Fitting a nanobody to a mixed polar and nonpolar site on a SIS domain protein

The site on this bacterial SIS domain protein poses a problem of mixed chemistry. Charged and nonpolar groups lie side by side across helices, strands and loops, so a binder must cover greasy surface without stranding polar atoms. All structures here are computed, and every effect on binding is a prediction drawn from them rather than a measurement.

Target sequence: MDIKKMVQGKKLTDAEQQVLIYILDHLDVALAQGVRDIARQNYTSTSTIMRLSHKMGYAGFVDMCYKLRTLTQEHTEQVSEAQNFLDGFNLDSLLAYNAYDQLKACAQHIAGLNGKFIFVYATGFSGLVGEYLAKKLTNMGRLCLFAGGGDSVGMFENSLDSMGLFLCVSKSGETALVRDKIKTARENGVPTVAITGERPNSVSQYADLWFRVEDYCKLDDQNVRPNTFFPQALMLAELIAYEYHRLCISQNESGTEL

Starting nanobody: DVQLVESGGGLVQAGGSLRVSCAASGRTNTLIAMGWFRQAPGKEREFVAAIYLAVGETYYADSVKGRFTISRDSAKNTVYLQMNSLKPEDTAVYYCAAIGFSSSLSVPSPESYAYWGQGTQVTVSS

Predicted structure:
């Protein structure tokens, strides 16, 4: 809260400014204290507090305390969201939700597919993550099909018998096309992996292995604000590829084909 | 979901051999590893051996290393424990267990195993 901006052009006396600072420092209790106690604490009169409230553009002391408390909460929430965004750019945040052994388990499954292929599905920006992982695994010798559109229904359903893994990405976990596909894959006995937001969701309930990504800026459904979901999901994709690569090296050194 | 059925337990003389089997059924394509634990009367369940199903990497408790061999039949979702040079101390109920996708991969820890069989008795006589 920038006091200089708040008082700019208001022509407050020293006493009025002292009371304003006091109220801002004690917003959680100011209403309970009341004008008489605040005046005593600040060696001034109740008239000084009433003049302050009118100069600040409020209807009175109670209105001022309520309005200032609302503004402070909005500012605190904005600072907390900025702090959370910056905190989302480290590996520790990702591993707080996802035990590293889950990444190893995913890689082990991919290594055991024995000629069955991986169907990767994601729409919109999540498709960038899905496509990245599919391309990495393809370059390491796995058969991967990536789809990101609504016209994939026939391709998906005709592929179920040959599908060794269904992997999807959905930031919200509520993308209907993704939910319907992961449900069908699971019901047909296909192992399922989902990368979604951290809260239980419609997609995650059908995941055999659920990777959780906290998005510290959750209010941007149109993906126009900075967010941590997609960078962290790409980090997960790279870690899956890394663990799979390690298994490929181990198999080649032993002379065993994957 | 996944069901595990052990077979092959029995009575054997000290120094002898026995093979136990574990057949997995259900959603077995979600399994990452399978292994064996054992429990003697009055003792806690202890890790014996495990195998990663995809790559075949094996782990053994120190007390059985060199005497027991775990193997898999990848076509049949079956894991075998070949027990050689058996000792009276090997007498226990042997449990098959499996690690799925969402589990920890701490192979010696029973908490990592989501699925358990009913157990098969192995008795080694003096």
């Amino acid at each position: 809260m920038d006091i200089k901006k708040m008082v700019q052009g208001k022509k407050l006396t020293d006493a009025e400014q002292q009371v304003l600072i006091y109220i801002l420092d004690h917003l959680d209790v100011a209403l309970a204290q009341g004008v008489r106690d605040i005046a005593r604490q600040n060696y001034t009169s109740t008239s000084t507090i009433m003049r302050l409230s009118h100069k600040m553009g409020y209807a009175g002391f109670v209105d001022m305390c309520y309005k200032l408390r609302t503004l402070t909460q909005e500012h605190t929430e904005q600072v907390s969201e900025a702090q959370n965004f910056l905190d989302g750019f480290n590996l520790d945040s990702l591993l707080a939700y996802n035990a590293y052994d889950q990444l190893k388990a995913c890689a082990q499954h991919i290594a055991g597919l024995n000629g069955k292929f991986i169907f990767v599905y994601a729409t919109g920006f999540s498709g960038l993550v899905g496509e990245y992982l599919a391309k990495k695994l393809t370059n390491m010798g796995r058969l991967c099909l990536f789809a990101g559109g609504g016209d994939s229904v026939g391709m998906f359903e005709n592929s179920l018998d040959s599908m060794g893994l269904f992997l999807c990405v959905s930031k919200s976990g509520e993308t209907a096309l993704v939910r319907d596909k992961i449900k069908t894959a699971r019901e047909n006995g296909v192992p399922t992996v989902a990368i979604t937001g951290e809260r239980p969701n419609s997609v995650s309930q059908y995941a055999d292995l659920w990777f959780r990504v906290e998005d510290y800026c959750k209010l941007d459904d149109q993906n126009v604000r900075p967010n941590t979901f997609f960078p962290q999901a790409l980090m997960l994709a790279e870690l899956i590829a890394y663990e799979y690569h390690r298994l490929c090296i181990s198999q080649n050194e032993s002379g065993t084909e994957l | 979901d996944v069901q595990l059925v052990e077979s092959g337990g029995g009575l054997v003389q000290a120094g002898g051999s026995l093979r136990v089997s574990c057949a997995a059924s259900g959603r077995t394509n979600t399994l990452i590893a399978m292994g064996w634990f054992r429990q003697a009367p009055g003792k806690e369940r202890e890790f014996v051996a495990a195998i990663y199903l995809a790559v075949g990497e094996t782990y053994y408790a120190d007390s059985v290393k060199g005497r027991f061999t775990i193997s898999r039949d990848s076509a049949k979702n079956t894991v075998y424990l070949q027990m050689n040079s058996l000792k009276p101390e090997d007498t226990a109920v042997y449990y098959c267990a499996a690690i799925g996708f969402s589990s920890s991969l701490s192979v010696p820890s029973p908490e990592s195993y989501a699925y358990w069989g009913q157990g098969t008795q192995v008795t080694v006589s003096s």

Numbering runs sequentially along each chain, not by an antibody scheme. Substituted residues always belong to the binder. Each trial is compared with the baseline, the best design so far, initially the starting nanobody.

1. R27T/L105A alters CDR1 and CDR3. Arg27 forms a salt bridge with target Asp208 and hydrogen-bonds to the backbone of target Arg186, despite their like charges. Leu105 lies against target Asp101, Lys104 and Ala105, its backbone bonding to Asp101. Predicted affinity is far lower. No reliable binding pose emerges, plausibly because a charge pair and a nonpolar contact are removed together.

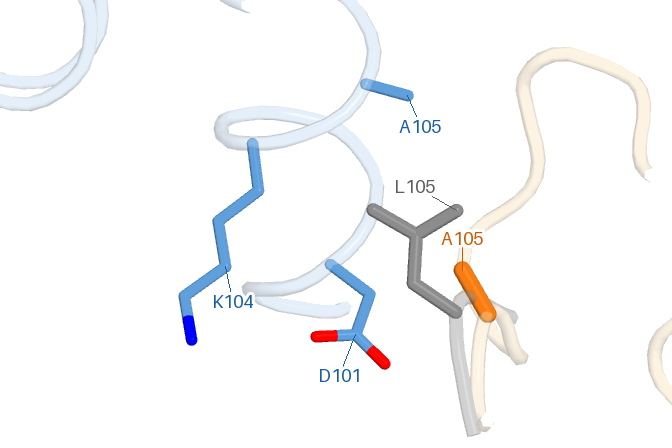
L105A, overlaid on the earlier pose, beside target Asp101, Lys104 and Ala105, with the old side chain gray, the new orange and target residues blue. Here and below, any dashes link polar atoms that lie close in one sampled model; the text follows the consensus of the predictions, so the two can differ.

2. R27I/S102Y replaces the same salt-bridging arginine and CDR3 Ser102, which has no stable contact. The variant comes out far behind in the prediction, and its placement is uncertain. Isoleucine cannot pair with target Asp208, although the bulky tyrosine may also contribute.

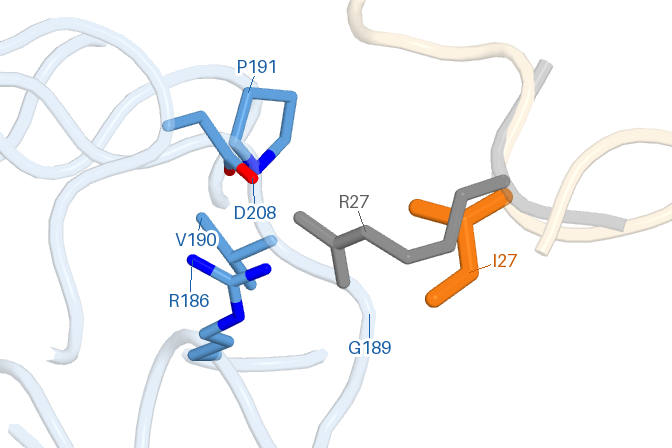
R27I, overlaid on the earlier pose, near target Arg186, Pro191 and Asp208.

3. S102I/S104P leaves Arg27 alone and changes Ser102 along with Ser104, which only grazes target Asp101. Here too, predicted affinity falls sharply, with no dependable pose. Since neither serine makes much contact, crowding or an altered CDR3 backbone is a possible cause.

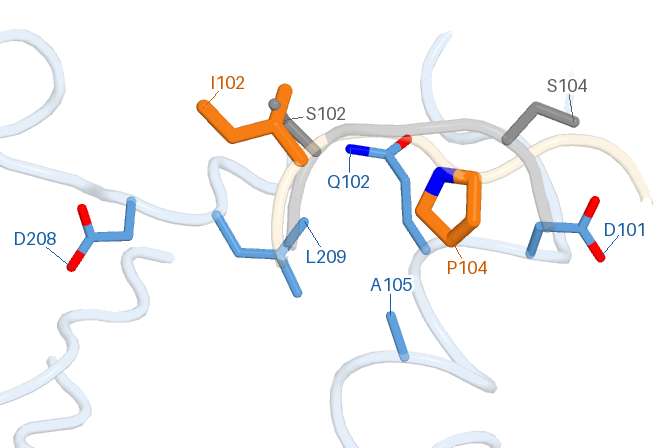
S102I/S104P with target Asp101, Gln102, Ala105, Asp208 and Leu209.

4. R27Q/S102V/S104N exchanges the arginine paired with target Asp208 and both of those peripheral serines. The prediction puts it well behind, and the model cannot place it with confidence. Glutamine can hydrogen-bond but lacks the charge, which may matter, though the three effects are inseparable.

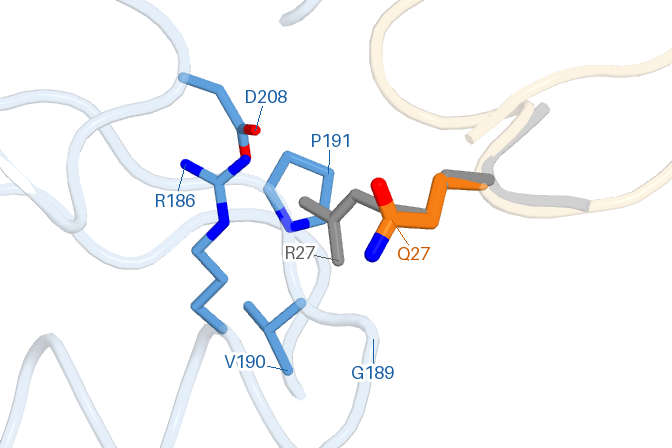
R27Q, overlaid on the earlier pose, near target Arg186, Val190 and Asp208.

5. F101L/S106K changes two CDR3 residues: Phe101, resting on target His109, Asp208 and Leu209, and Ser106, which brushes target Asp101. Predicted affinity is higher, and this becomes the baseline. Leu101 meets target Ala105, His109 and Leu209, while Lys106 still only brushes Asp101. Leucine may fit more comfortably, or lysine may add a loose electrostatic attraction.

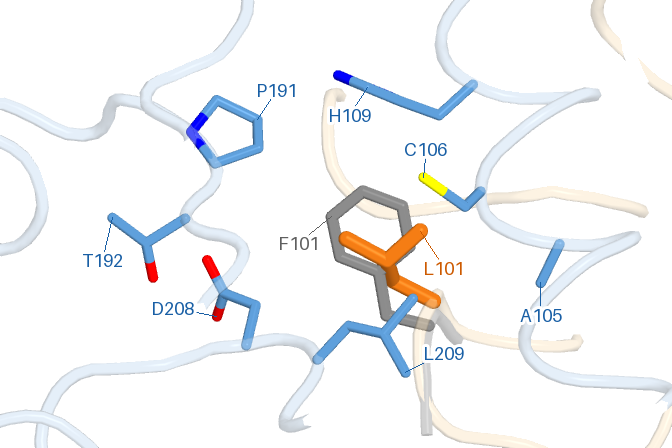
F101L among target Ala105, His109, Asp208 and Leu209.

6. I32S/S102T concerns CDR1 Ile32, seated on target Ala105, Gln108 and His109, and Ser102, now skimming target Gln102, Asp208 and Leu209. The pair comes out far behind in the prediction and yields no trustworthy pose. Serine probably covers the target helix poorly, and threonine adds a branch where space may be scarce.

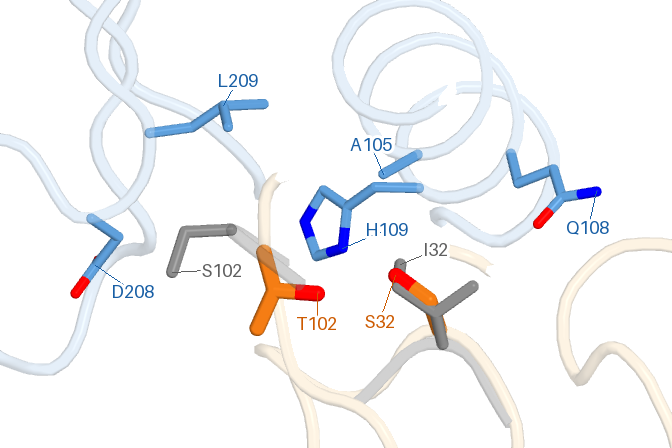
I32S/S102T with target Ala105, Gln108, His109, Asp208 and Leu209.

7. N29A/I32L/S104P again changes the helix-facing Ile32. CDR1 Asn29 touches target Pro191 and hydrogen-bonds to the backbone of target Gly189 and, through its own backbone, to target His109. Ser104 bonds to target Asp101 in this baseline. Predicted affinity is much lower. Ala29 keeps only the proline contact, Leu32 loses target Gln108, and Pro104 scarcely reaches Asp101. The missing hydrogen bonds offer a likely explanation.

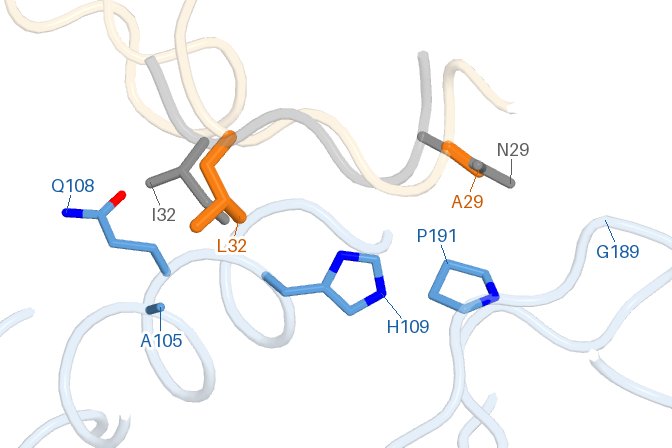
N29A/I32L near target Gln108, His109, Gly189 and Pro191.

8. T30I/S102G replaces CDR1 Thr30, which leans on target Pro191, and Ser102, lightly touching target Gln102, Asp208 and Leu209. This design comes out ahead in the prediction and is carried forward. Both positions keep their partners, while the hydrogen bonds from binder Ser104 and Leu105 to target Asp101 disappear. Isoleucine may better suit the nonpolar proline ring, and glycine may relieve crowding, but neither is tested alone.

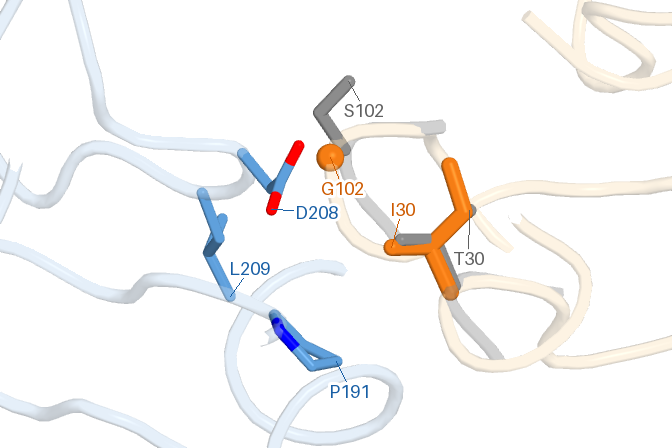
T30I/S102G with target Pro191, Asp208 and Leu209.

9. P108G/P110A removes two CDR3 prolines, neither in steady contact with the target. Predicted affinity is essentially unchanged, so the baseline stays. The replacements make no steady contact either, suggesting that this stretch tolerates added flexibility.

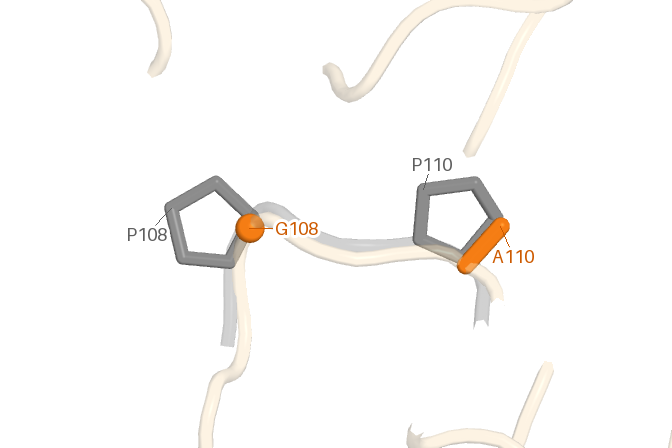
P108G/P110A, with no target residue near enough to draw.

10. L101G/S104V/K106S changes Leu101, nestled against target His109 and Leu209, plus Ser104 and Lys106, both at the fringe of target Asp101. In the prediction it falls far behind, without a settled pose. Glycine would leave the leucine's space empty, a plausible cost, though the other substitutions may share responsibility.

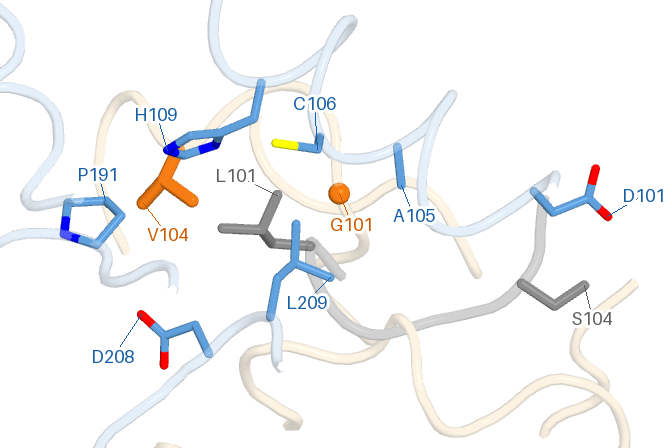
L101G/S104V near target Asp101, His109 and Leu209.

11. I32T/G102E replaces Ile32, on target Ala105, Gln108 and His109, and Gly102, just within reach of target Gln102, Asp208 and Leu209. Predicted affinity drops steeply, and no reliable complex results. Threonine offers less nonpolar surface, while glutamate would bring bulk and a repelling charge toward Asp208.

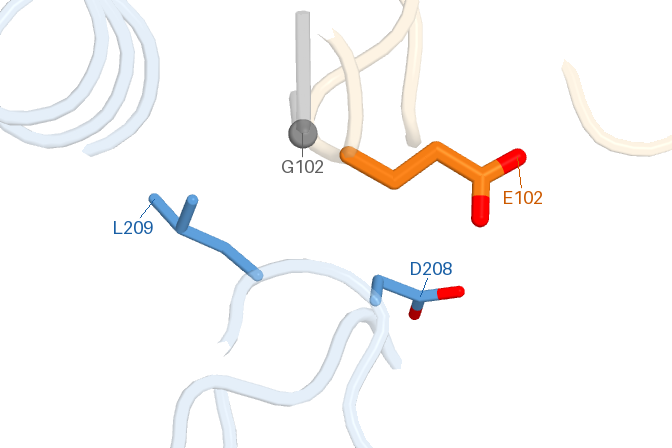
G102E beside target Asp208 and Leu209.

12. G100T/S103G/P108G changes CDR3 Gly100 and Pro108, which lack stable contacts, and Ser103, which grazes target Gln102 and Ala105. The variant comes out ahead in the prediction and becomes the baseline. Thr100 and Gly108 gain no contacts and Gly103 grazes only Ala105, but binder Leu105 recovers its backbone bond to target Asp101. The benefit may therefore be indirect, through loop shape.

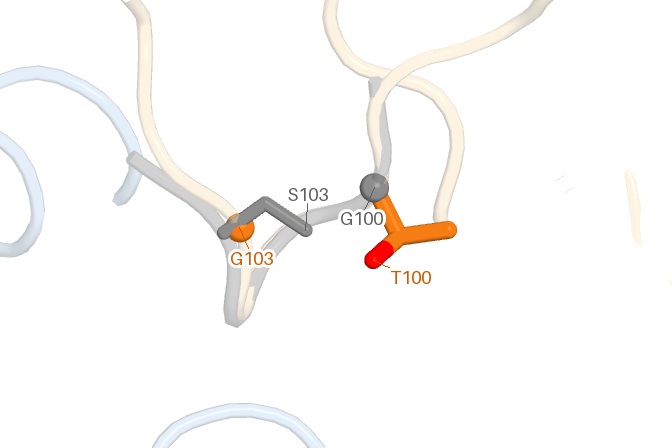
G100T/S103G, with no target residue near enough to draw.

13. L101F/K106S restores the starting residues in place of Leu101, on target His109 and Leu209, and Lys106, at the edge of target Asp101. Predicted affinity is far lower. Phe101 keeps both partners and adds target Ala105, Leu165, Pro191, Val193 and Asp208, while Ser106 remains marginal. The broader contact does not explain the loss; a strained fit or the missing positive charge might, consistent with trial 5.

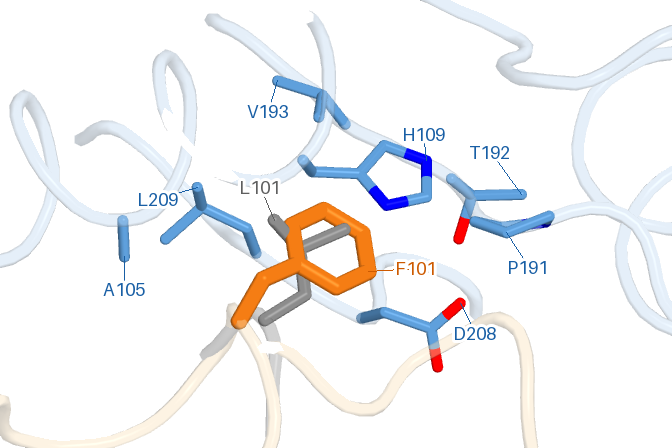
L101F among target Ala105, His109, Pro191, Val193, Asp208 and Leu209.

14. I30Y/A54N/L105F enlarges a residue in each CDR: Ile30 on target Pro191, Ala54 on target Ala111, and Leu105 on target Asp101, Lys104 and Ala105. The prediction leaves it far behind. Tyr30 additionally reaches target Asp208, Asn54 trades Ala111 for target Gly112 and a bond to the target Gln108 backbone, and Phe105 adds Gln108. However, binder Asn29 loses its bond to target His109, and binder Ile32 loses Gln108 and His109, suggesting that the added bulk displaces CDR1.

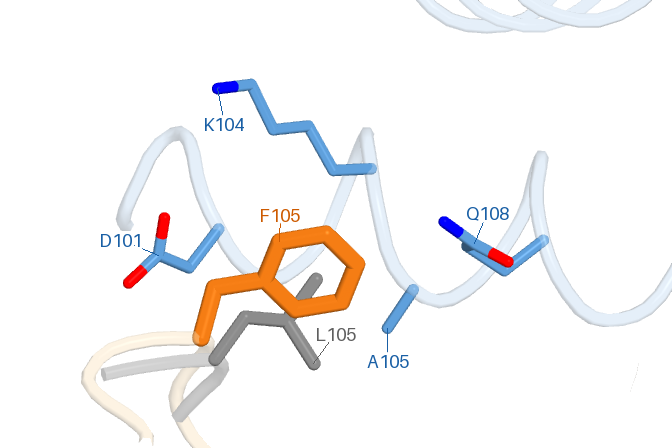
L105F with target Asp101, Lys104, Ala105 and Gln108.

The best design is that of trial 12, carrying T30I/G100T/F101L/S102G/S103G/S106K/P108G. Its predicted affinity is far higher than that of the starting nanobody, and its interface is modeled with confidence.

Final sequence: DVQLVESGGGLVQAGGSLRVSCAASGRTNILIAMGWFRQAPGKEREFVAAIYLAVGETYYADSVKGRFTISRDSAKNTVYLQMNSLKPEDTAVYYCAAITLGGSLKVGSPESYAYWGQGTQVTVSS

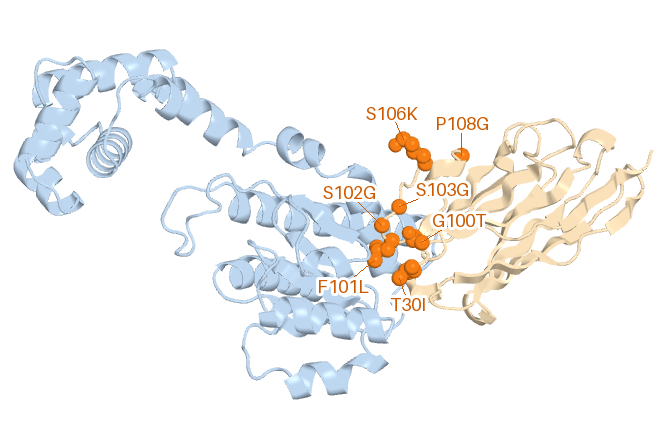
The final complex, with the target pale blue, the binder pale orange and side chains that differ from the start as orange spheres.

Because substitutions come in groups, the preferences at single positions are inferences. In CDR1, the predictions favor a positive Arg27 opposite target Asp208, a hydrogen-bonding Asn29 by target His109 and Gly189, and isoleucines at 30 and 32 covering target Pro191 and the Gln108–His109 surface. In CDR2, binder Tyr52 meets target Gln108, a small Ala54 meets target Ala111, and Val55 meets target Leu247 and Gln251.

In CDR3, they favor leucine at 101 against target His109 and Leu209, together with Lys106, and leucine at 105 along target Asp101, Lys104 and Ala105. Glycine suits position 102, where the final design forms a backbone-to-backbone hydrogen bond with target Asp208, and Ser104 is best retained. The changes to avoid, on these predictions, are removing the charge at 27, placing polar residues at 32, using anything larger than serine at 102, and adding aromatic bulk merely to touch more of the target.